Side-chain preferences of an antibody Fv against a TfoX N-terminal domain

The starting design was an antibody Fv that found no reliable predicted position on its target, a TfoX N-terminal domain-containing protein from Planctomycetota. All structures and binding changes described here were computed by modelling each variant, and none was measured.

Target sequence: MPYDEQLASRVRGLLQRRRGITEKKMFGGIAFLHHGNMVVGVSRDRLMVRVGLDAYEEALQEENVREFDFTGRPMRGWVVVEEPGLVHFEAVKDWTDRAFKFVQTLPKT

Starting design: VH: QVQLVQSGAEVKKPGASVKVSCKGSGYTITNDYIHWVRQAPGQRLEWIGEIDTGDSKTKYNQKFKGRVTLTVDISASTAYMELSSLRSEDTAVYYCARQSPSSFPFLIDIWGQGTLVTVSS VL: DVVMTQSPLSLPVTPGEPASISCRSSQSLLNRIDDTLLNWYLQKPGQSPQLLIYGVSDRESGVPDRFSGSGSGTDFTLKISRVEAEDVGVYYCMQDLQAPFTFGQGTKVEIK

Predicted structure:
Amino acid sequence: MPYDEQLASRVRGLLQRRRGITEKKMFGGIAFLHHGNMVVGVSRDRLMVRVGLDAYEEALQEENVREFDFTGRPMRGWVVVEEPGLVHFEAVKDWTDRAFKFVQTLPKT
Amino acid sequence: QVQLVQSGAEVKKPGASVKVSCKGSGYTITNDYIHWVRQAPGQRLEWIGEIDTGDSKTKYNQKFKGRVTLTVDISASTAYMELSSLRSEDTAVYYCARQSPSSFPFLIDIWGQGTLVTVSS
Amino acid sequence: DVVMTQSPLSLPVTPGEPASISCRSSQSLLNRIDDTLLNWYLQKPGQSPQLLIYGVSDRESGVPDRFSGSGSGTDFTLKISRVEAEDVGVYYCMQDLQAPFTFGQGTKVEIK
């Protein structure tokens, strides 16, 4: 398995009561989408989090957070949270909630 | 459906400039990365550069730096590529292509129909 | 620049038979989050390129499962398990790890 199934299960539990959530495998990981817009993804023991442009620079200054560099350049509005920042359930919940709140502002796809 | 529609074919003389447009159809170009790629006759595809339509920041293939300018007009949902100081070897089909961080997956997935630019004396 | 090298450059195939295309990169295509940024495009006659495979082995939506990608490090392969008439065109591998993004020479697949 290329991703941490326990981390994915925690994210799934956080999102399961919300409408419009789908899952999709991607790049050796799993993505959670809201009406076609990716909210978060799990790759190995990391969480890829869509925080949006307005929250991006502040989120990058948080401990255990780095740029999401998928295509050889940072994807602005996206961060990666490394495993030490995901040890506590409340941290995973906070990141997931922040991403979901942002994605709710996006048009459906 | 979602498409990128490019301006028509152009014939230019050496030393001139060309500006190719790329308009979103079925969606509005916002917070996209628009890539430009060309294909000379019988040659491989060649990446020219990209523009982040959210903030107009660009990255260019150094082969074209100084001769290429990428821009976007959000209100017109249109990206532009301008290539100056044209040479005969710039004869090619020029493509625009979308990479959208708003859609899964983050791929260069939608291509324009191509614009033939012919440079001849 | 990352050099992408394809072989063969021309591949005549009998319908219903398999086809295999090799692509080699001059350096590893692994990004900072351990995904390999190797893609395959098909350019059918008179058309713009269309994405077939991304991330080495993942098929784009609508791409038939007779197309499969594999490989690691610097060596990659696209396979068509049973070639159909609609599969003719030029196949390109492409890396989008670092600018300038680069394509292979292309492999022309045609029915013989």
């Amino acid at each position: 398995m290329p991703y941490d199934e326990q981390l994915a299960s925690r994210v799934r539990g956080l999102l399961q009561r919300r409408r419009g959530i789908t899952e999709k495998k991607m790049f050796g990981g799993i993505a959670f989408l809201h009406h076609g817009n990716m909210v978060v993804g799990v790759s190995r023991d990391r969480l890829m989090v869509r925080v949006g442009l307005d929250a991006y620079e502040e989120a990058l200054q948080e401990e255990n957070v780095r740029e999401f560099d998928f295509t050889g350049r940072p994807m602005r509005g996206w961060v990666v949270v490394e495993e030490p920042g995901l040890v506590h359930f409340e941290a995973v919940k906070d990141w997931t909630d922040r991403a979901f709140k942002f994605v709710q502002t996006l048009p459906k796809t | 459906q979602v498409q990128l529609v490019q301006s028509g074919a152009e014939v230019k003389k050496p030393g001139a400039s060309v500006k190719v447009s790329c308009k979103g159809s079925g969606y509005t170009i916002t917070n996209d990365y628009i890539h430009w790629v060309r294909q000379a006759p019988g040659q491989r595809l060649e990446w020219i550069g990209e523009i982040d339509t959210g903030d107009s920041k660009t990255k260019y293939n150094q082969k074209f730096k100084g001769r290429v300018t990428l821009t976007v007009d959000i209100s017109a949902s249109t990206a532009y590529m301008e290539l100056s100081s044209l040479r005969s070897e710039d004869t090619a089909v020029y493509y625009c292509a979308r990479q959208s961080p708003s859609s899964f997956p983050f791929l260069i997935d939608i291509w324009g129909q191509g614009t033939l630019v012919t440079v001849s004396s | 620049d990352v050099v992408m090298t394809q072989s063969p450059l021309s591949l005549p195939v009998t319908p219903g038979e398999p086809a295999s295309i090799s692509c080699r990169s001059s350096q590893s295509l692994l990004n900072r989050i351990d995904d390999t940024l190797l893609n395959w495009y098909l350019q059918k006659p008179g058309q713009s390129p269309q994405l077939l495979i991304y991330g080495v082995s993942d098929r784009e939506s609508g791409v038939p499962d007779r197309f499969s990608g594999s490989g690691s490090g610097t060596d990659f392969t696209l396979k068509i398990s049973r070639v159909e008439a609609e599969d003719v065109g030029v196949y390109y591998c492409m890396q989008d790890l670092q600018a300038p993004f680069t394509f292979g020479q292309g492999t022309k697949v045609e029915i013989k």

Residues are numbered sequentially along each chain. Every trial was made from, and compared with, the best variant so far, called the working design.

(1) Heavy-chain Q99S + F106G shortened two CDR-H3 residues, neither of which had assignable contacts. Predicted affinity stood below that of the working design. The variant also lacked a dependable placement, so no contact explained the loss.

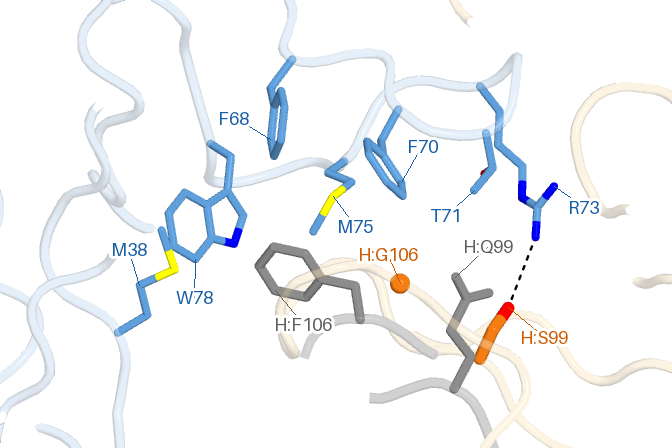
Heavy-chain Q99S + F106G with target F70, R73 and M75, showing old side chains in gray, new ones in orange and target residues in blue. Only one of the repeated predictions is pictured each time, with dashes for its possible hydrogen bonds; only those that persist from model to model count as bonds in the text.

(2) Heavy-chain S102W + light-chain D96E put a bulky indole into CDR-H3 and lengthened an acid in CDR-L3, at sites with undefined partners. In the model, the pair appeared to leave the Fv worse at binding. The complex stayed uncertain, and neither mutation could be singled out.

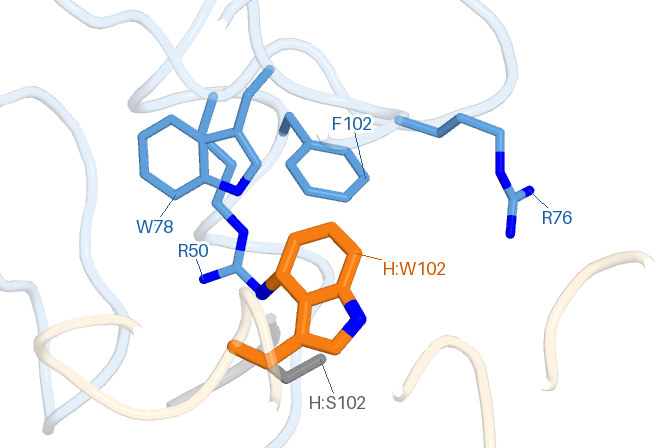
Heavy-chain S102W with target R50, R76 and W78.

(3) The Fv was changed by heavy-chain P105Y + F106I, exchanging a rigid proline for an aromatic residue and the adjacent ring for a branched chain. Predicted binding was impaired. Contacts could be trusted neither before nor after.

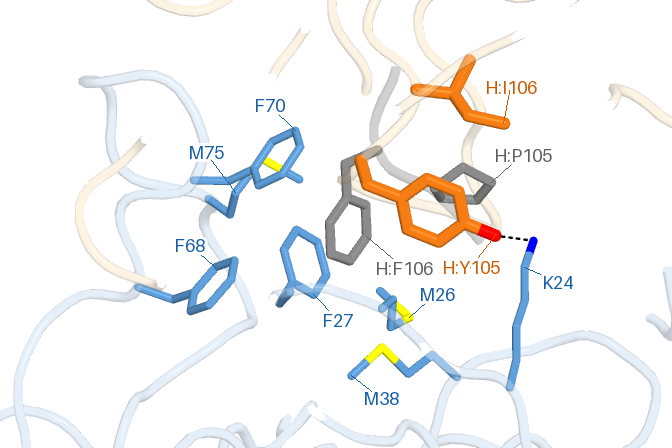
Heavy-chain P105Y + F106I with target M26, F27 and F70.

(4) Heavy-chain F104L + P105I placed branched aliphatic side chains at two CDR-H3 positions without established partners. Modelled affinity fell below that of the working design. No secure pose emerged, although the result suggested that hydrophobicity alone was insufficient here.

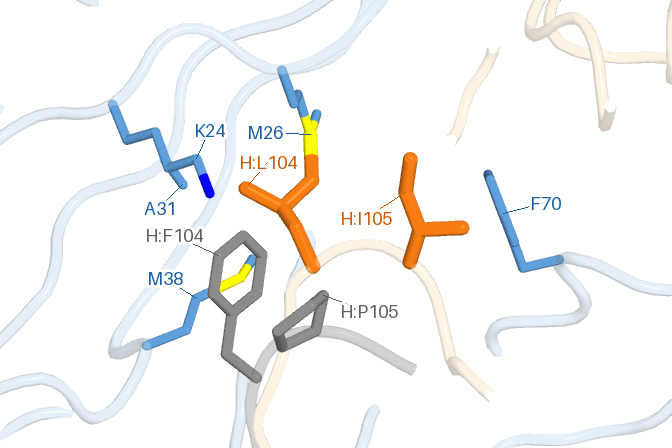
Heavy-chain F104L + P105I with target M26, M38 and F70, the old binder overlaid on the new pose.

(5) Heavy-chain F104M + P105V gave the same positions a flexible thioether and a smaller branched chain. The Fv appeared to bind less well in the model. Its placement remained unresolved, but both this trial and the previous one were consistent with a role for the aromatic ring, the proline or both.

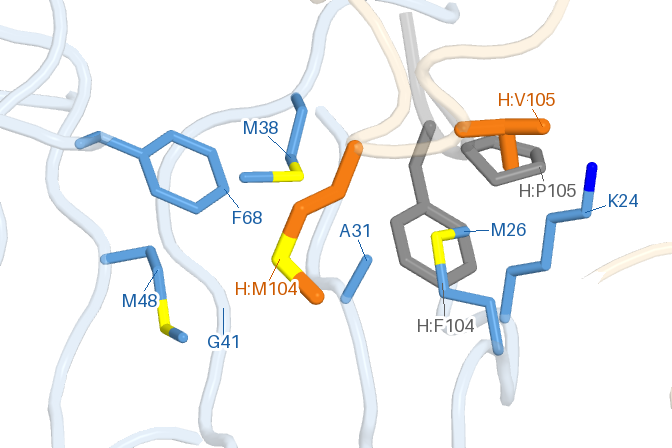
Heavy-chain F104M + P105V with target M26, M38 and F68, the old binder overlaid on the new pose.

(6) Heavy-chain N31S replaced a CDR-H1 amide, whose contacts were unknown, with a small hydroxyl side chain. No net effect on binding was predicted. The pose was still indeterminate, and the mutation was not kept.

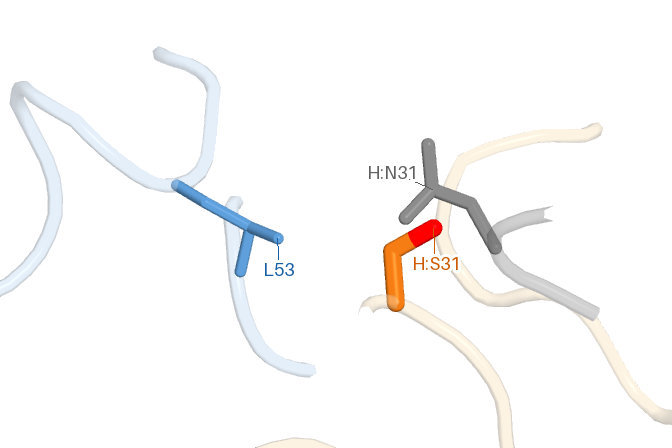
Heavy-chain N31S with target L53.

(7) Heavy-chain N31H + light-chain L37Y introduced rings into CDR-H1 and CDR-L1, where no partners had been resolved. Computed affinity was lower than that of the working design. Without a credible complex, the cause remained open.

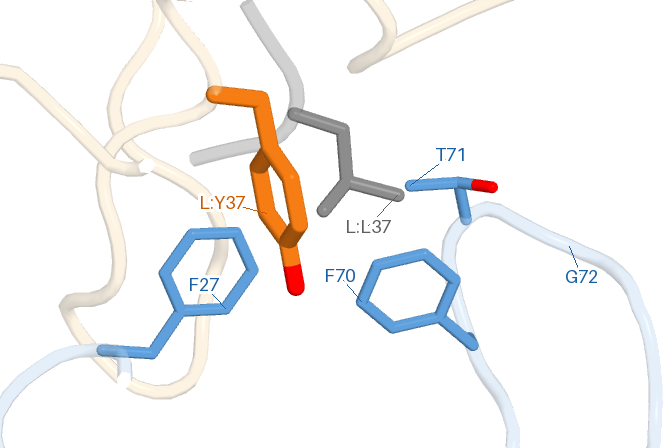
Light-chain L37Y with target F27, F70 and T71.

(8) Heavy-chain F104W + light-chain R32N enlarged a CDR-H3 aromatic and removed a positive charge from CDR-L1. In the model, the Fv bound about as well as before, with contacts uncertain in both versions. Tolerance could not be distinguished from offsetting effects, and the start remained the working design.

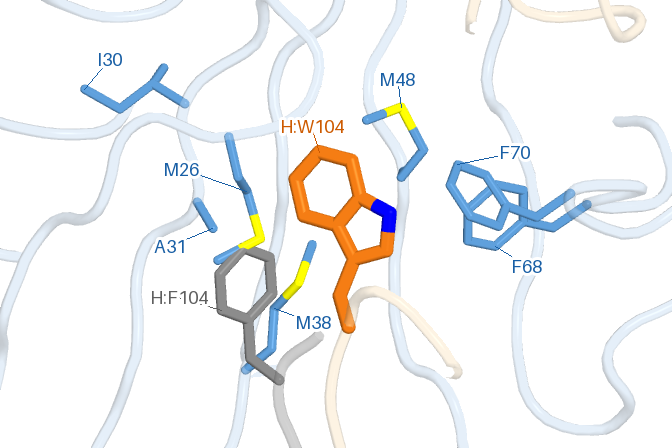
Heavy-chain F104W with target M26, M38, F68 and F70.

(9) Heavy-chain P101V + F106S removed a proline and a large ring from CDR-H3, both without defined contacts. A large predicted enhancement followed, and the pair was carried forward. The Fv now adopted a clear pose, in which heavy-chain S106 rested against target F70 and M75, while heavy-chain V101 grazed target M75 and R76. A freer backbone or reduced crowding may have let the loop settle, but neither mutation was tested alone. Removing the ring was no guarantee, since glycine and isoleucine at that position had belonged to losing pairs.

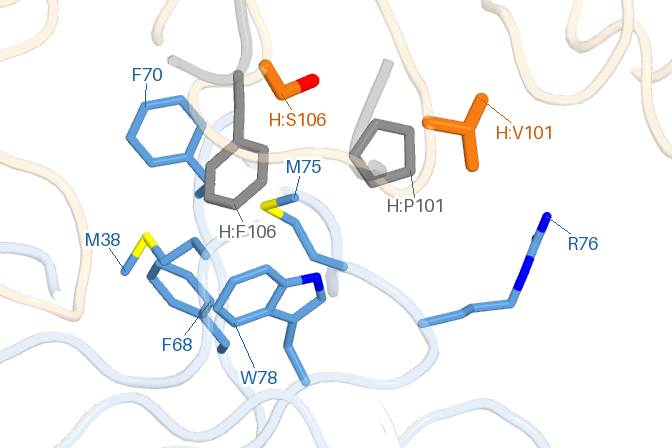
Heavy-chain P101V + F106S with target F70, M75 and R76.

(10) Heavy-chain S103T added a methyl group to a serine in marginal contact with target R50 and M75. Predicted affinity stood far above that of the working design, and the mutation was retained. The threonine only brushed target M75. Elsewhere, light-chain D96 came to lie against target T71, and heavy-chain Y33 lost a hydrogen bond to target R73. These contacts hardly explained so large a gain; the β-branched residue may instead have steadied the loop.

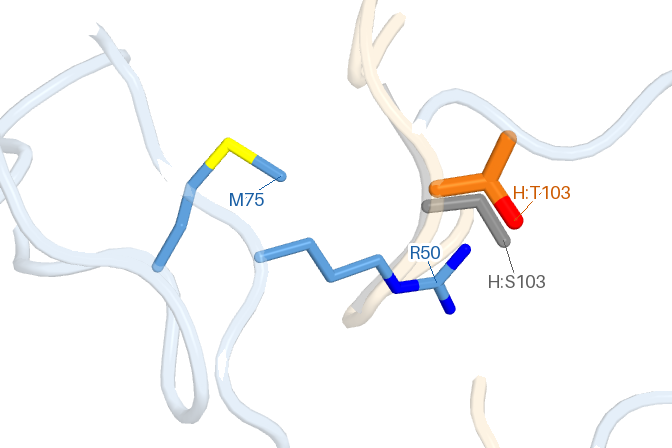
Heavy-chain S103T with target R50 and M75.

(11) Light-chain N31L + I33E altered two CDR-L1 residues. The asparagine had hydrogen-bonded to the backbone of target F70, while the isoleucine lay against target F68 and bonded through its own backbone to target R46. In the model, the Fv became far worse at binding. The leucine met target T71 and the glutamate formed a salt bridge with target R44, but the former contacts disappeared. Also lost were the heavy-chain Q99 hydrogen bond to target R73, the light-chain D34 salt bridge to target R46 and light-chain D35 packing against target F27. One new ion pair probably could not offset this disrupted network.

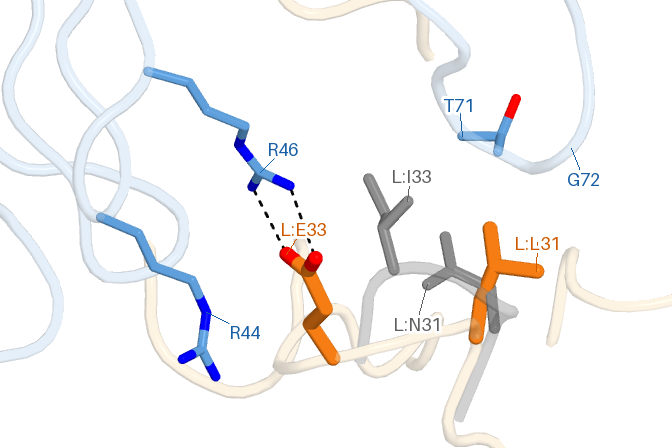
Light-chain N31L + I33E with target R44, R46 and T71, the old binder overlaid on the new pose.

(12) Heavy-chain F104M replaced a ring that nestled among target M26, F27, M38, F68, F70, M75 and W78. Predicted binding was severely impaired, and the Fv could no longer be placed reliably. Methionine is hydrophobic, but its flexible chain presumably could not fill this aromatic and sulfur-rich site as a flat, rigid ring did.

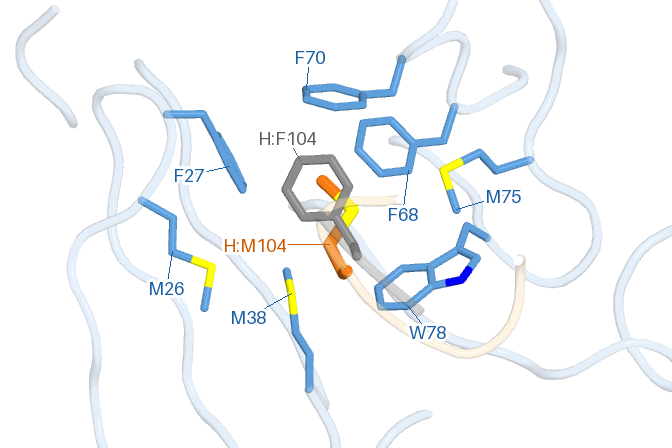
Heavy-chain F104M with target F27, M38, F68, F70 and W78.

(13) Heavy-chain V101R + light-chain D35T changed a valine at the fringe of target M75 and R76, and an aspartate lying against target F27 and F70. Expected affinity stood roughly level with that of the working design, which was kept. The arginine skimmed target M75 and W78, and the threonine retained only target F27. The light contact at heavy-chain position 101 may explain why so different a residue could be accommodated.

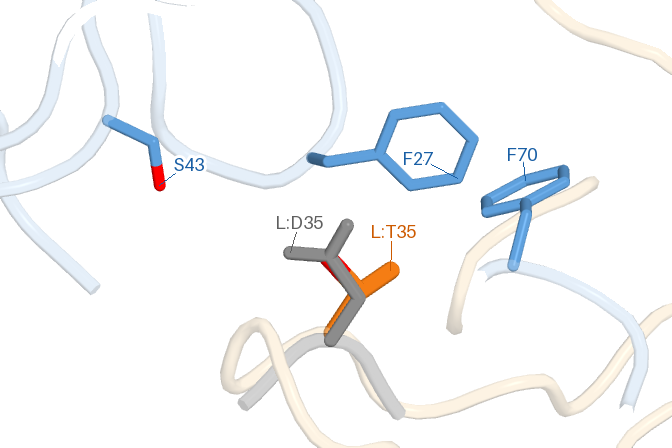
Light-chain D35T with target F27, S43 and F70.

(14) Heavy-chain D52Q + light-chain I33D neutralized the CDR-H2 salt-bridge partner of target R76 and put an acid in place of the isoleucine beside target F68. The modelled Fv appeared to bind far less well. The glutamine scarcely reached target R76, while the new aspartate kept the backbone bond to target R46 and traded F68 packing for salt bridges with target R46 and R66. Heavy-chain V101 and S102 gained hydrogen bonds to target W78 and R50, respectively, and heavy-chain K59 no longer lay near the like charge of target R73. However, heavy-chain F104 lost target M75 and W78 as it gained M48. The broken salt bridge and altered packing plausibly outweighed the polar gains.

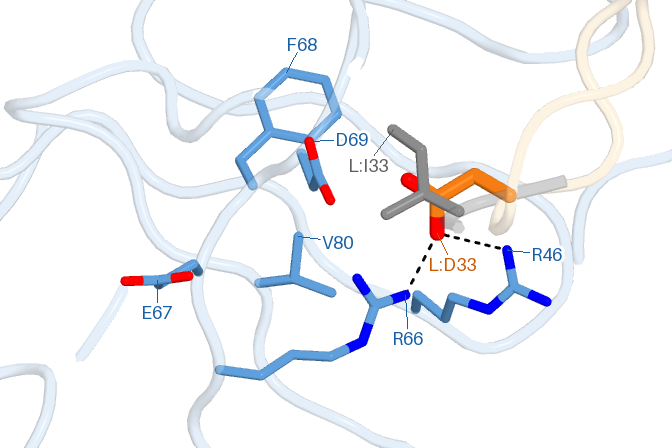
Light-chain I33D with target R46, R66 and F68.

(15) Light-chain I33Y put a large aromatic at the same position, where isoleucine contacted target F68 and R46. The predicted consequence was weaker binding. Tyrosine spread across target R46, F68, D69, F70 and V80 and hydrogen-bonded to D69, but the backbone bond to R46 disappeared. Heavy-chain Q99 also lost its bond to target T71, and heavy-chain S106 its packing against target F70. As in the other variants at this position, new local contacts seemed to come at the expense of CDR-H3 seating.

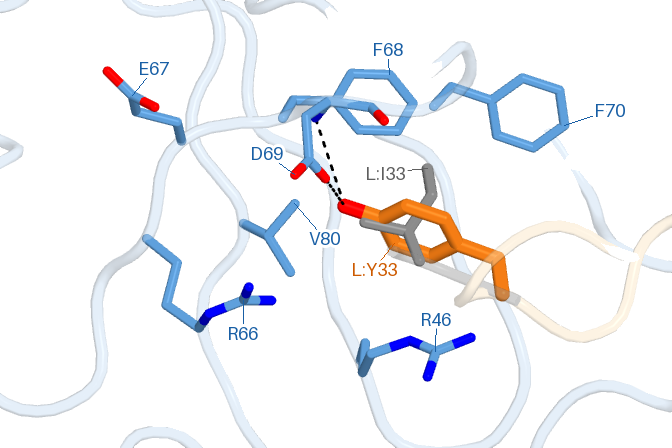
Light-chain I33Y with target R46, F68, D69 and V80.

(16) Heavy-chain V101A + light-chain D35M trimmed the valine bordering target M75 and R76 and replaced the acid against target F27 and F70. Computed affinity rose above that of the working design, and both mutations were kept. Alanine preserved the same faint contacts, whereas methionine reached target F68 as well as F27 and F70. Light-chain R32 ceased to pack against target D69. A long nonpolar chain probably suited the three phenylalanines better than aspartate or the short threonine, although its contribution was not isolated.

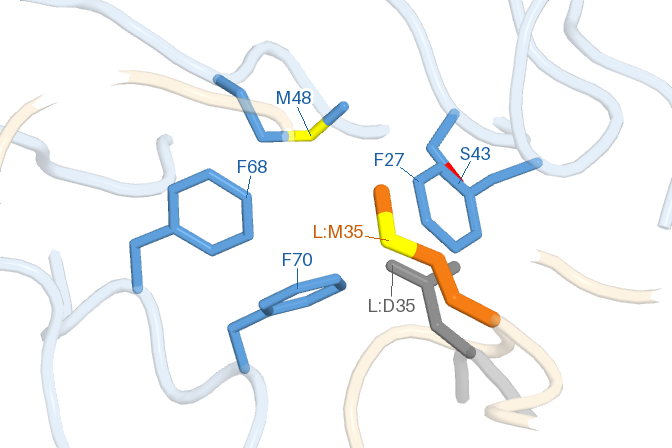
Light-chain D35M with target F27, F68 and F70.

The best design overall came from trial 16 and carried heavy-chain P101A + S103T + F106S with light-chain D35M. It had a confidently modelled interface and was predicted to bind far better than the start.

Final design: VH: QVQLVQSGAEVKKPGASVKVSCKGSGYTITNDYIHWVRQAPGQRLEWIGEIDTGDSKTKYNQKFKGRVTLTVDISASTAYMELSSLRSEDTAVYYCARQSASTFPSLIDIWGQGTLVTVSS VL: DVVMTQSPLSLPVTPGEPASISCRSSQSLLNRIDMTLLNWYLQKPGQSPQLLIYGVSDRESGVPDRFSGSGSGTDFTLKISRVEAEDVGVYYCMQDLQAPFTFGQGTKVEIK

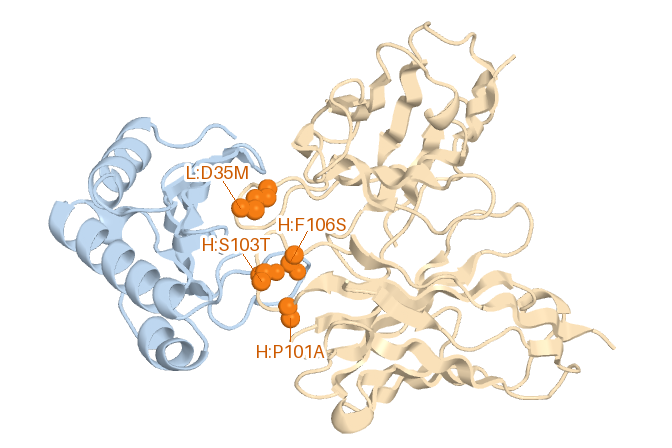
The whole final complex, with the target pale blue, the binder pale orange and side chains that differ from the start as orange spheres.

The predictions favored a hydrophobic center built around phenylalanine at heavy-chain position 104, enclosed by the target's methionines and aromatics. Heavy-chain P105 covered target M26 and F27, light-chain M35 and L37 met target F27 and F70, and light-chain I33 lay against target F68. In the surrounding heavy-chain loop, the preferred combination was threonine at 103, serine at 106 and a residue other than proline at 101.

Around this center, the favored design met target arginines with acids: heavy-chain E50 with R73, heavy-chain D52 with R76, and light-chain D34 with R44 and R46. Amides supplied hydrogen bonds, from heavy-chain Q99 to target T71 and R73 and from light-chain N31 to the backbone of target F70. The predictions argued against a nonaromatic residue at heavy-chain 104 and tyrosine at light-chain 33. On the evidence of paired mutations only, they also disfavored acids at light-chain 33 and the removal of heavy-chain D52 or light-chain N31, even when new salt bridges formed.